The target is a DUF2158 domain-containing protein from unclassified Rhodospirillales, possibly a single domain of it: MAKEKIQVGDRFITVSGYPTTWIVEREIHSPTVAPHFQLSQEGQPSRIKTLSESVLLDGNQYKRVPGPASAAA

The starting antibody Fv, with heavy (HC) and light (LC) chains each numbered sequentially, is: VH: QVQLQQSGPELVRPGVSVKISCKGSGHTSKNAGMHWVRQSHVKSLEWIGVILPKVIFTNYNQRFKGKATMTVDKSSSTAYLELARLTSEDSAIYYCSRFEPPNGEPYSYWGQGTTLTVSS VL: DIMLTQSPLSLPVSLGDQASISCRSSQGLLDDDGDDELEWYLQKPGQSPKLLIYKSSNRYSGVPDRFSGSGSGTDFILKISRVEAEDLGVYYCFQIVKLPHTFGGGTKLEIK

A model of the two together, with the target as the first chain:
């Protein structure tokens, strides 16, 4: 019964420091810890980081970018 | 060279609204966000909020929700801060600031400030 | 909100002295990249603030090397190795790790 599930291709923008957009590349599954996700920076895909679900859903550090890009065009 | 030019000082009566402008010139990234900050004698520097026009994103300090409205006119490279229902507590210097990370390093540019005086 | 407490509120110095300014936060400032997102600004009289230090210890472009930032977690220090007249003004720390972003109350660096 999960709400706001994070999926591959979802975009998050940082709201701390200097705003940058991160794209979810994969979920990292572990039976013993909360879900984690590997993300790449839009425009600089060699920049990779791994974040927990709770960090990505923390509205004080990240905001999910709404909607698909084709609808925003 | 990036420059932020703000509109001139305002002297207004309580209860009205004002709209402060912040025009960017020079080399301006379309990804750059615009921050608004005020400086009052009582509370010193306070962060009002941020507007990121590329992704149509705004975030306001809760203390300014309902008081402040941030907008951007991309065609003129101008950001606006509108302040509603002014009281003497809104008297302050208002700054726009752009934080723009070229190649992952910060850029920090501030407007010259706009003095708002709310007086009866 | 994250509270930033600066000390001292006023720091009288002679030119050429070393100065140290403290900023203590009510909670950690470490972001998800492992960086402490604390900045230092100088505001000279009649001017807008100018960025000196970002991510607690990195000097912004054009800032003299007599300025250095240090610290981690909740305790941060700005040092000026040899104060010059152009360094006088009010120093602010600023956290950008959580919304709303918040400033310290300021430290005035002034001549004895």
């Amino acid at each position: 019964m999960a709400k706001e599930k994070i999926q591959v291709g979802d975009r998050f923008i940082t709201v701390s420091g200097y705003p940058t957009t991160w794209i979810v590349e994969r979920e990292i599954h572990s039976p013993t810890v909360a879900p984690h996700f590997q993300l790449s920076q839009e425009g600089q895909p060699s920049r990779i980081k791994t974040l927990s679900e709770s960090v990505l859903l923390d509205g004080n550090q990240y905001k999910r970018v709404p909607g698909p890009a084709s609808a925003a065009a | 060279q990036v420059q932020l030019q703000q509109s001139g000082p305002e002297l207004v009566r309580p209860g009205v609204s004002v709209k402060i402008s912040c025009k960017g010139s020079g080399h301006t990234s379309k990804n750059a966000g615009m921050h608004w900050v005020r400086q009052s004698h009582v509370k010193s520097l306070e962060w009002i909020g941020v507007i990121l026009p590329k992704v149509i994103f705004t975030n306001y300090n809760q203390r300014f929700k309902g008081k402040a409205t941030m907008t951007v006119d991309k065609s003129s490279s101008t950001a606006y801060l509108e302040l509603a229902r002014l009281t003497s507590e809104d008297s302050a210097i208002y700054y726009c600031s752009r934080f723009e990370p070229p190649n992952g390093e910060p850029y920090s540019y501030w407007g010259q400030g706009t003095t708002l005086t709310v007086s009866s | 909100d994250i509270m930033l407490t600066q000390s001292p509120l006023s720091l009288p110095v002679s030119l050429g002295d070393q100065a140290s300014i403290s900023c203590r936060s009510s909670q950690g400032l470490l972001d998800d990249d492992g960086d402490d997102e604390l900045e230092w600004y100088l505001q000279k009289p009649g001017q807008s603030p100018k960025l000196l230090i970002y991510k607690s210890s990195n000097r912004y472009s054009g800032v003299p090397d007599r300025f250095s930032g240090s610290g981690s977690g909740t305790d941060f220090i700005l040092k000026i190795s040899r104060v010059e007249a152009e360094d006088l003004g009010v120093y602010y720390c600023f956290q950008i790790v959580k919304l709303p972003h918040t400033f310290g109350g300021g430290t005035k660096l002034e001549i004895k």

Every structure and every effect on binding described here is computed, not measured.

Changing HC Phe57 to Val is predicted to destabilize the complex. In CDR-H2, the phenyl ring lies against target Val15 and Lys63. Valine may be too short to reach them, but the variant cannot be placed reliably on the target, so its contacts are unknown.

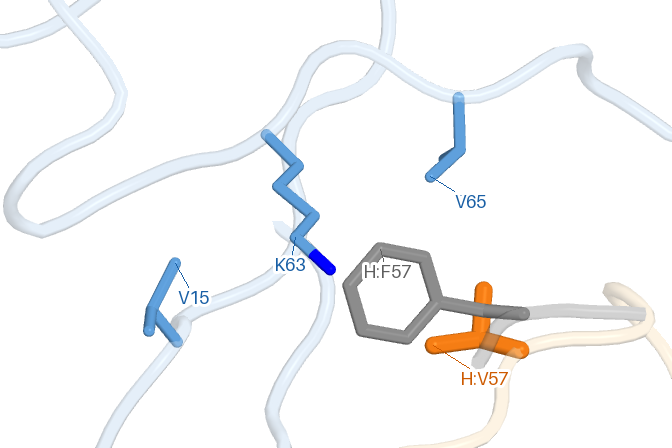
HC Phe57 to Val near target Val15, Lys63 and Val65, with the old side chain gray, the new one orange and target residues blue. In every panel, a dashed line is a polar contact in that particular model; the text follows the consensus of the predictions, so the two can differ.

LC Val97 to Tyr, in CDR-L3, leaves predicted binding about the same. Valine only grazes target Ser16, whereas the tyrosine residue makes a backbone hydrogen bond to it. The bond brings no evident gain, and the starting design remains the incumbent.

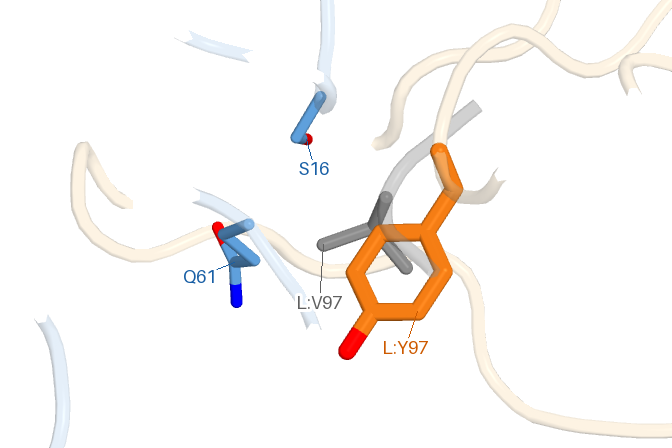
LC Val97 to Tyr near target Ser16 and Gln61.

Pairing HC Leu52 to Ile with LC Ile96 to Asn is also predicted to be neutral, and neither is kept. The CDR-H2 residue trades target Pro19 for Val15, another nonpolar partner. In CDR-L3, asparagine stays against target Gly17, although the hydrogen bond between their backbones is lost.

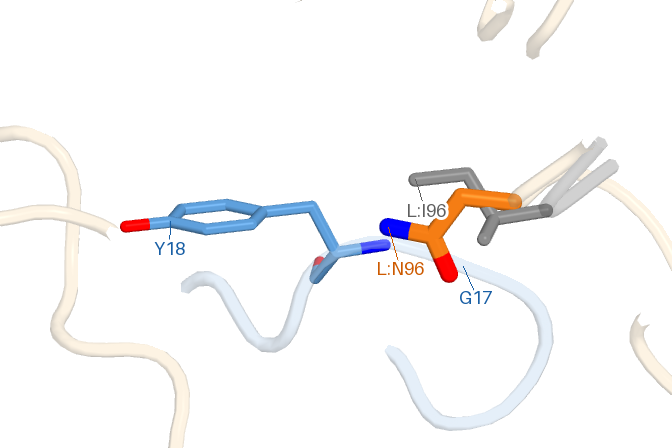
LC Ile96 to Asn near target Gly17 and Tyr18, with the old binder laid onto the new pose.

HC Gly104 to Asn makes no appreciable difference to predicted binding. This CDR-H3 position only skims target Gln44 with either residue, so the added amide finds little to do.

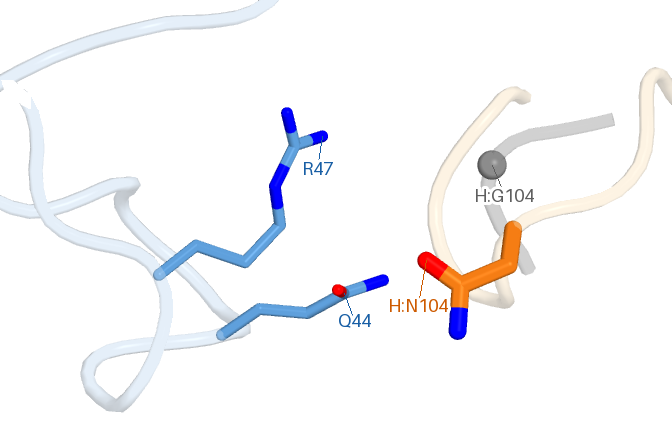
HC Gly104 to Asn near target Gln44 and Arg47.

With HC Leu52 to Glu and LC Asp32 to Gly together, the Fv is predicted to bind more weakly. The first puts a charge where leucine meets target Pro19. The second removes a CDR-L1 side chain that forms a salt bridge with target Lys49, hydrogen-bonds to Tyr62 and touches Leu51. Either could be costly, but they are not tested separately, and the variant's binding geometry is uncertain.

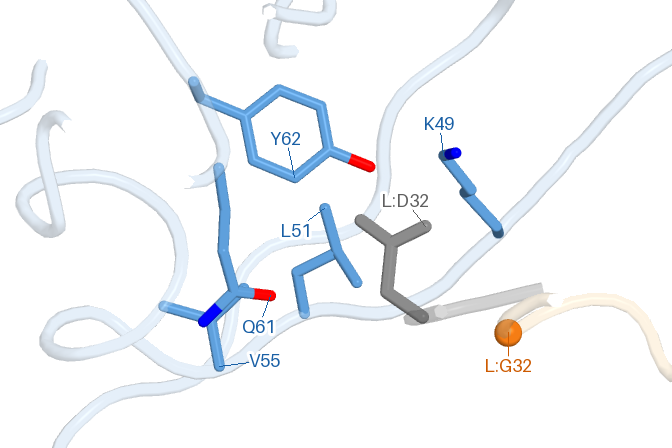
LC Asp32 to Gly near target Lys49, Leu51 and Tyr62.

Predicted stability is essentially unchanged by LC Lys98 to Leu. Neither side chain makes lasting contact with the target from this CDR-L3 position, which probably explains why the charge is dispensable.

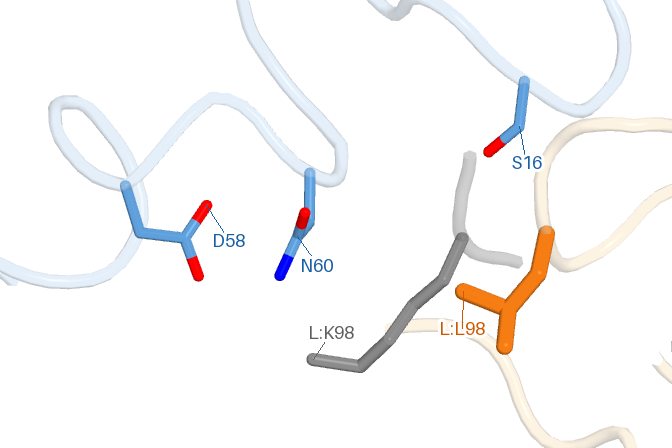
LC Lys98 to Leu near target Ser16, Asp58 and Asn60.

HC Pro101 to Gln is predicted to stabilize the complex greatly, and this variant becomes the incumbent. Both residues rest against target Tyr18, so the visible changes lie elsewhere. HC Asn103 gains a backbone hydrogen bond to target Gln44, LC Glu39 settles against Tyr18, and LC Leu99 moves from Val15 to Ser16, while LC Ile96 loses its backbone bond to Gly17. Removing proline's constraint may let CDR-H3 fit better, though these contacts alone do not explain so large a gain.

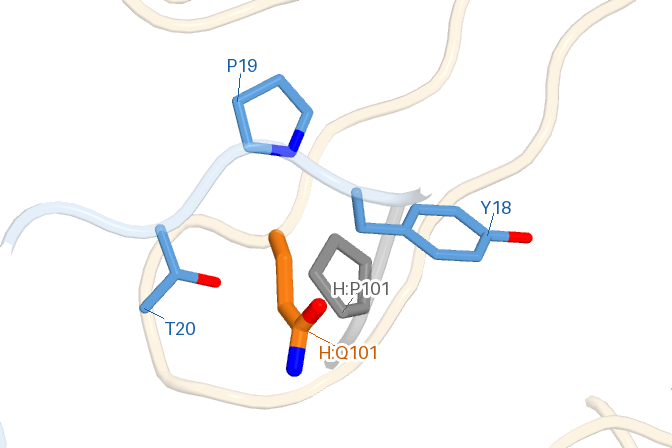
HC Pro101 to Gln near target Tyr18, Pro19 and Thr20.

The LC Leu99 to Tyr variant is predicted to bind far more weakly than the new incumbent. Leucine sits against target Ser16, but tyrosine contacts Val15 instead, and nearby LC His101 also loses Ser16. The larger ring may disturb the fit of CDR-L3 along this target loop.

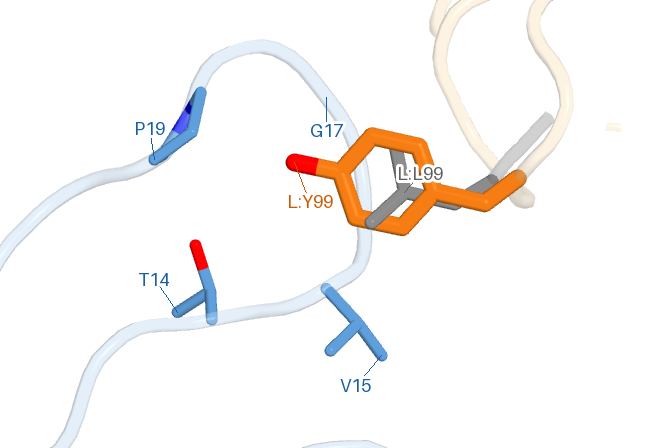
LC Leu99 to Tyr near target Val15, Gly17 and Pro19, with the old binder laid onto the new pose.

HC Gly33 to Tyr, in CDR-H1, is predicted to destabilize the complex severely. Tyrosine reaches target Pro19, which glycine hardly meets, but the Fv shifts on the target. HC Leu52 leaves Pro19 for Ile13, and HC Asn31 loses both its contact with Ile13 and its hydrogen bond to Thr21. Despite some new light-chain contacts, the ring appears too large for the space.

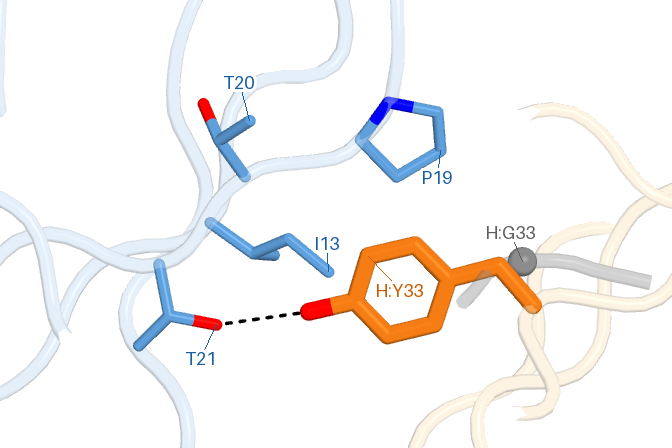
HC Gly33 to Tyr near target Ile13, Pro19 and Thr21, with the old binder laid onto the new pose.

HC Gly33 to Ser is predicted to stabilize the complex and is carried forward. Serine also reaches target Pro19, but without displacing its neighbors, and HC Lys54 gains contact with target Val65. The comparison with tyrosine suggests a gap that only a small side chain fills comfortably.

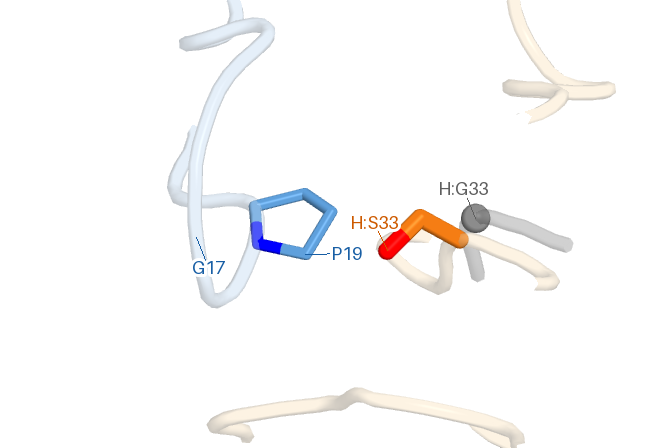
HC Gly33 to Ser near target Gly17 and Pro19.

HC Pro106 to Asp neither raises nor lowers predicted affinity appreciably, so proline stays. Both residues lie against target Tyr18 from CDR-H3. HC Gln101 exchanges its own Tyr18 contact for a hydrogen bond to target Gln41, apparently an even trade.

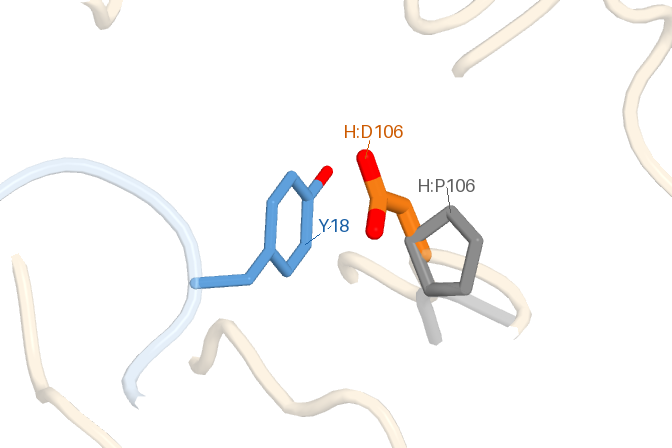
HC Pro106 to Asp near target Tyr18.

A variant combining HC Asn103 to Gly and HC Ser108 to Thr is predicted to bind more tightly and replaces the incumbent. Asparagine by now only brushes target Gln44, whereas glycine makes a backbone hydrogen bond to Gln41. Threonine, one methyl larger than serine, turns a marginal contact with target Tyr18 into a closer one. Backbone freedom and better packing could each help CDR-H3, and the credit cannot be divided.

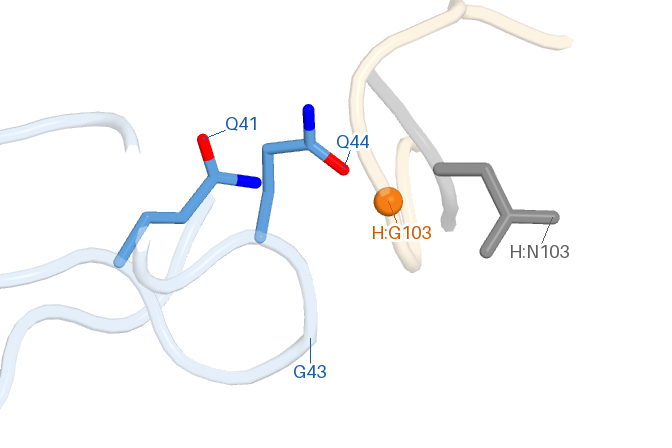
HC Asn103 to Gly near target Gln41, Gly43 and Gln44.

HC Lys54 to Leu has no clear effect on predicted stability. Leucine meets target Val65 more fully than lysine now does, but this nonpolar contact from CDR-H2 seems to add little, and the substitution is dropped.

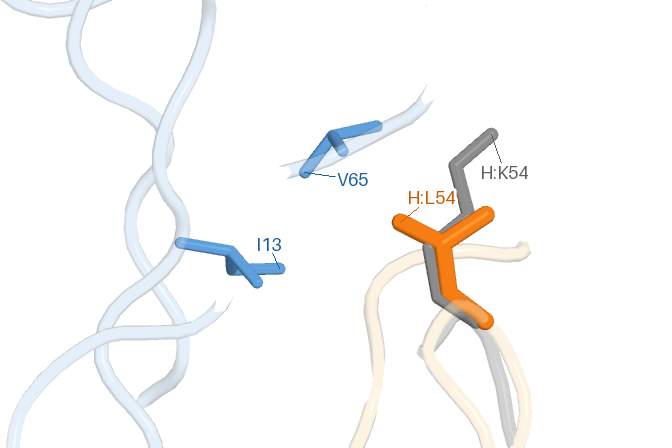
HC Lys54 to Leu near target Ile13 and Val65.

On its own, LC Ile96 to Asn leaves predicted binding level with the incumbent's. Isoleucine touches target Gly17 and Tyr18, while asparagine keeps only Gly17 and forms a backbone-to-backbone hydrogen bond with it. LC Asp35 loses its salt bridge to target Arg47, so gains and losses may cancel.

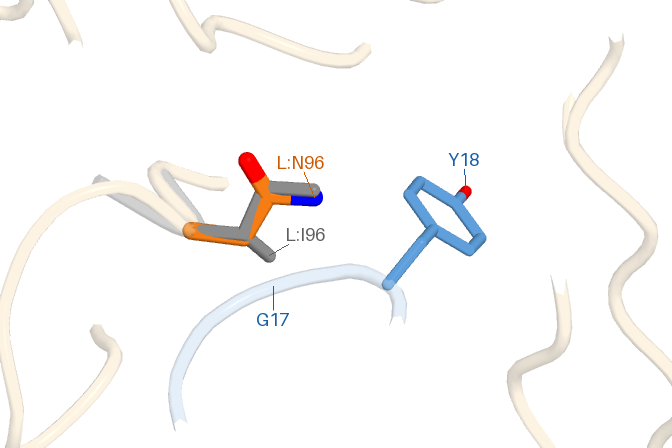
LC Ile96 to Asn near target Gly17 and Tyr18.

HC Gly104 to Asn, in the current CDR-H3, is predicted to be neutral. This time asparagine lies against target Gln44, which glycine scarcely reaches, and hydrogen-bonds to Arg47. Polar contacts often do little more than replace bonds to water, which may be the case here, and glycine stays.

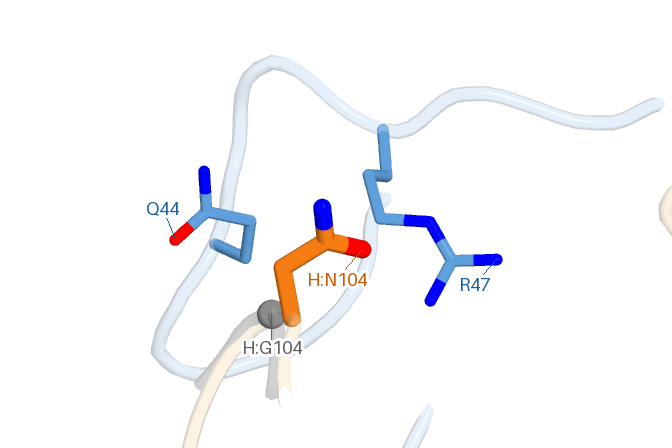
HC Gly104 to Asn near target Gln44 and Arg47.

Together, HC Ala32 to Tyr and LC Leu99 to Tyr are predicted to destabilize the complex. The CDR-H1 tyrosine, like alanine, makes only glancing contact with target Pro19. The LC tyrosine keeps target Ser16 and hydrogen-bonds to the Val15 backbone, but HC Leu52 loses Pro19, LC Asp32 loses Leu51, and LC Asp35 loses its bridge to Arg47. The earlier single substitution makes LC Tyr99 a suspect without clearing HC Tyr32.

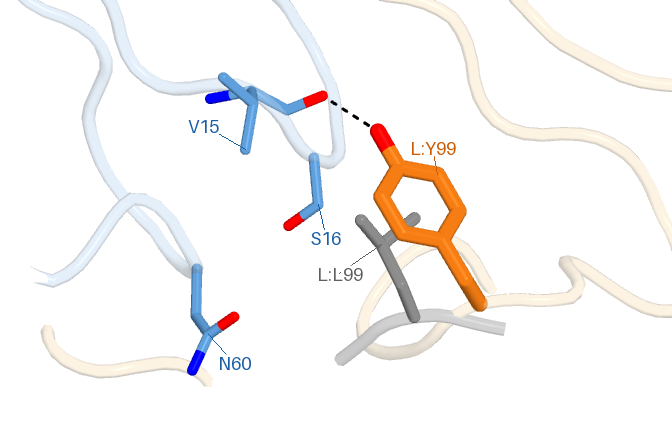
LC Leu99 to Tyr near target Val15, Ser16 and Asn60.

HC Phe57 to Asp is predicted to bind about as tightly as the incumbent and is not adopted. Aspartate gives up the ring's contact with target Val15 but stays against Lys63 and forms a salt bridge with it. Elsewhere, HC Ser33 gains a hydrogen bond to the target Gly17 backbone, while HC Gly103 loses its bond to Gln41. Charge pairing may compensate for the missing ring, as valine could not in the starting design.

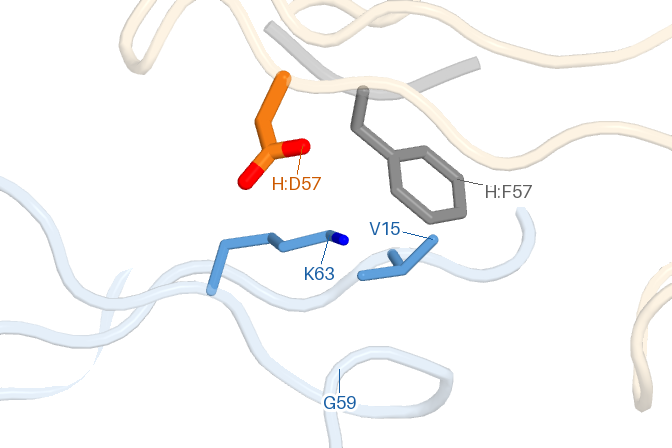
HC Phe57 to Asp near target Val15, Gly59 and Lys63.

The best design overall carries HC Gly33 to Ser, Pro101 to Gln, Asn103 to Gly and Ser108 to Thr, and is predicted to bind far more tightly than the starting Fv: VH: QVQLQQSGPELVRPGVSVKISCKGSGHTSKNASMHWVRQSHVKSLEWIGVILPKVIFTNYNQRFKGKATMTVDKSSSTAYLELARLTSEDSAIYYCSRFEQPGGEPYTYWGQGTTLTVSS VL: DIMLTQSPLSLPVSLGDQASISCRSSQGLLDDDGDDELEWYLQKPGQSPKLLIYKSSNRYSGVPDRFSGSGSGTDFILKISRVEAEDLGVYYCFQIVKLPHTFGGGTKLEIK

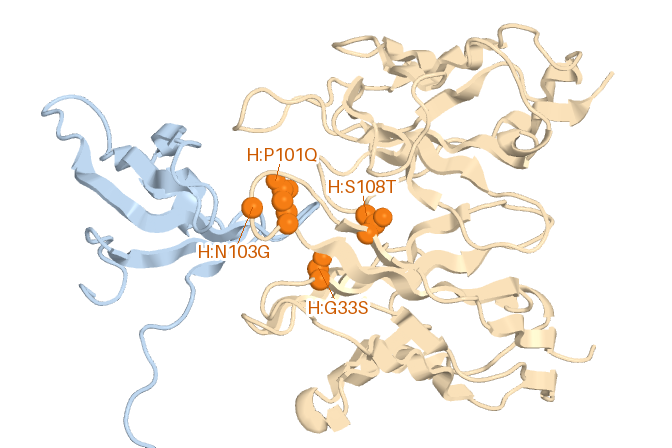
The final complex, with the target pale blue, the binder pale orange and the side chains that differ from the start as orange spheres.

The predictions favor a close fit around the target loop from Val15 to Pro19. Target Tyr18 is surrounded by HC Phe99, Gln101, Pro106 and Thr108 and LC Ile96, with a hydrogen bond from LC Glu39. In CDR-H3, glutamine is strongly preferred to proline at HC 101, and HC Gly103 and Thr108 are favored as a pair. Target Pro19 suits a small side chain at HC 33, while LC Leu99 and His101 cover target Ser16.

On one flank, nonpolar HC Leu52, Val55 and Phe57 cover target Ile13, Val15, Lys63 and Val65, with aspartate a workable alternative at HC 57. On the other, acidic LC Asp32, Asp33 and Asp35 complement target Arg47 and Lys49, although none is tested alone. The predictions argue against tyrosine at HC 33 or LC 99, valine at HC 57, and charging HC 52 while removing LC Asp32. Extra contacts from HC 54, HC 104 or LC 97 bring no expected benefit.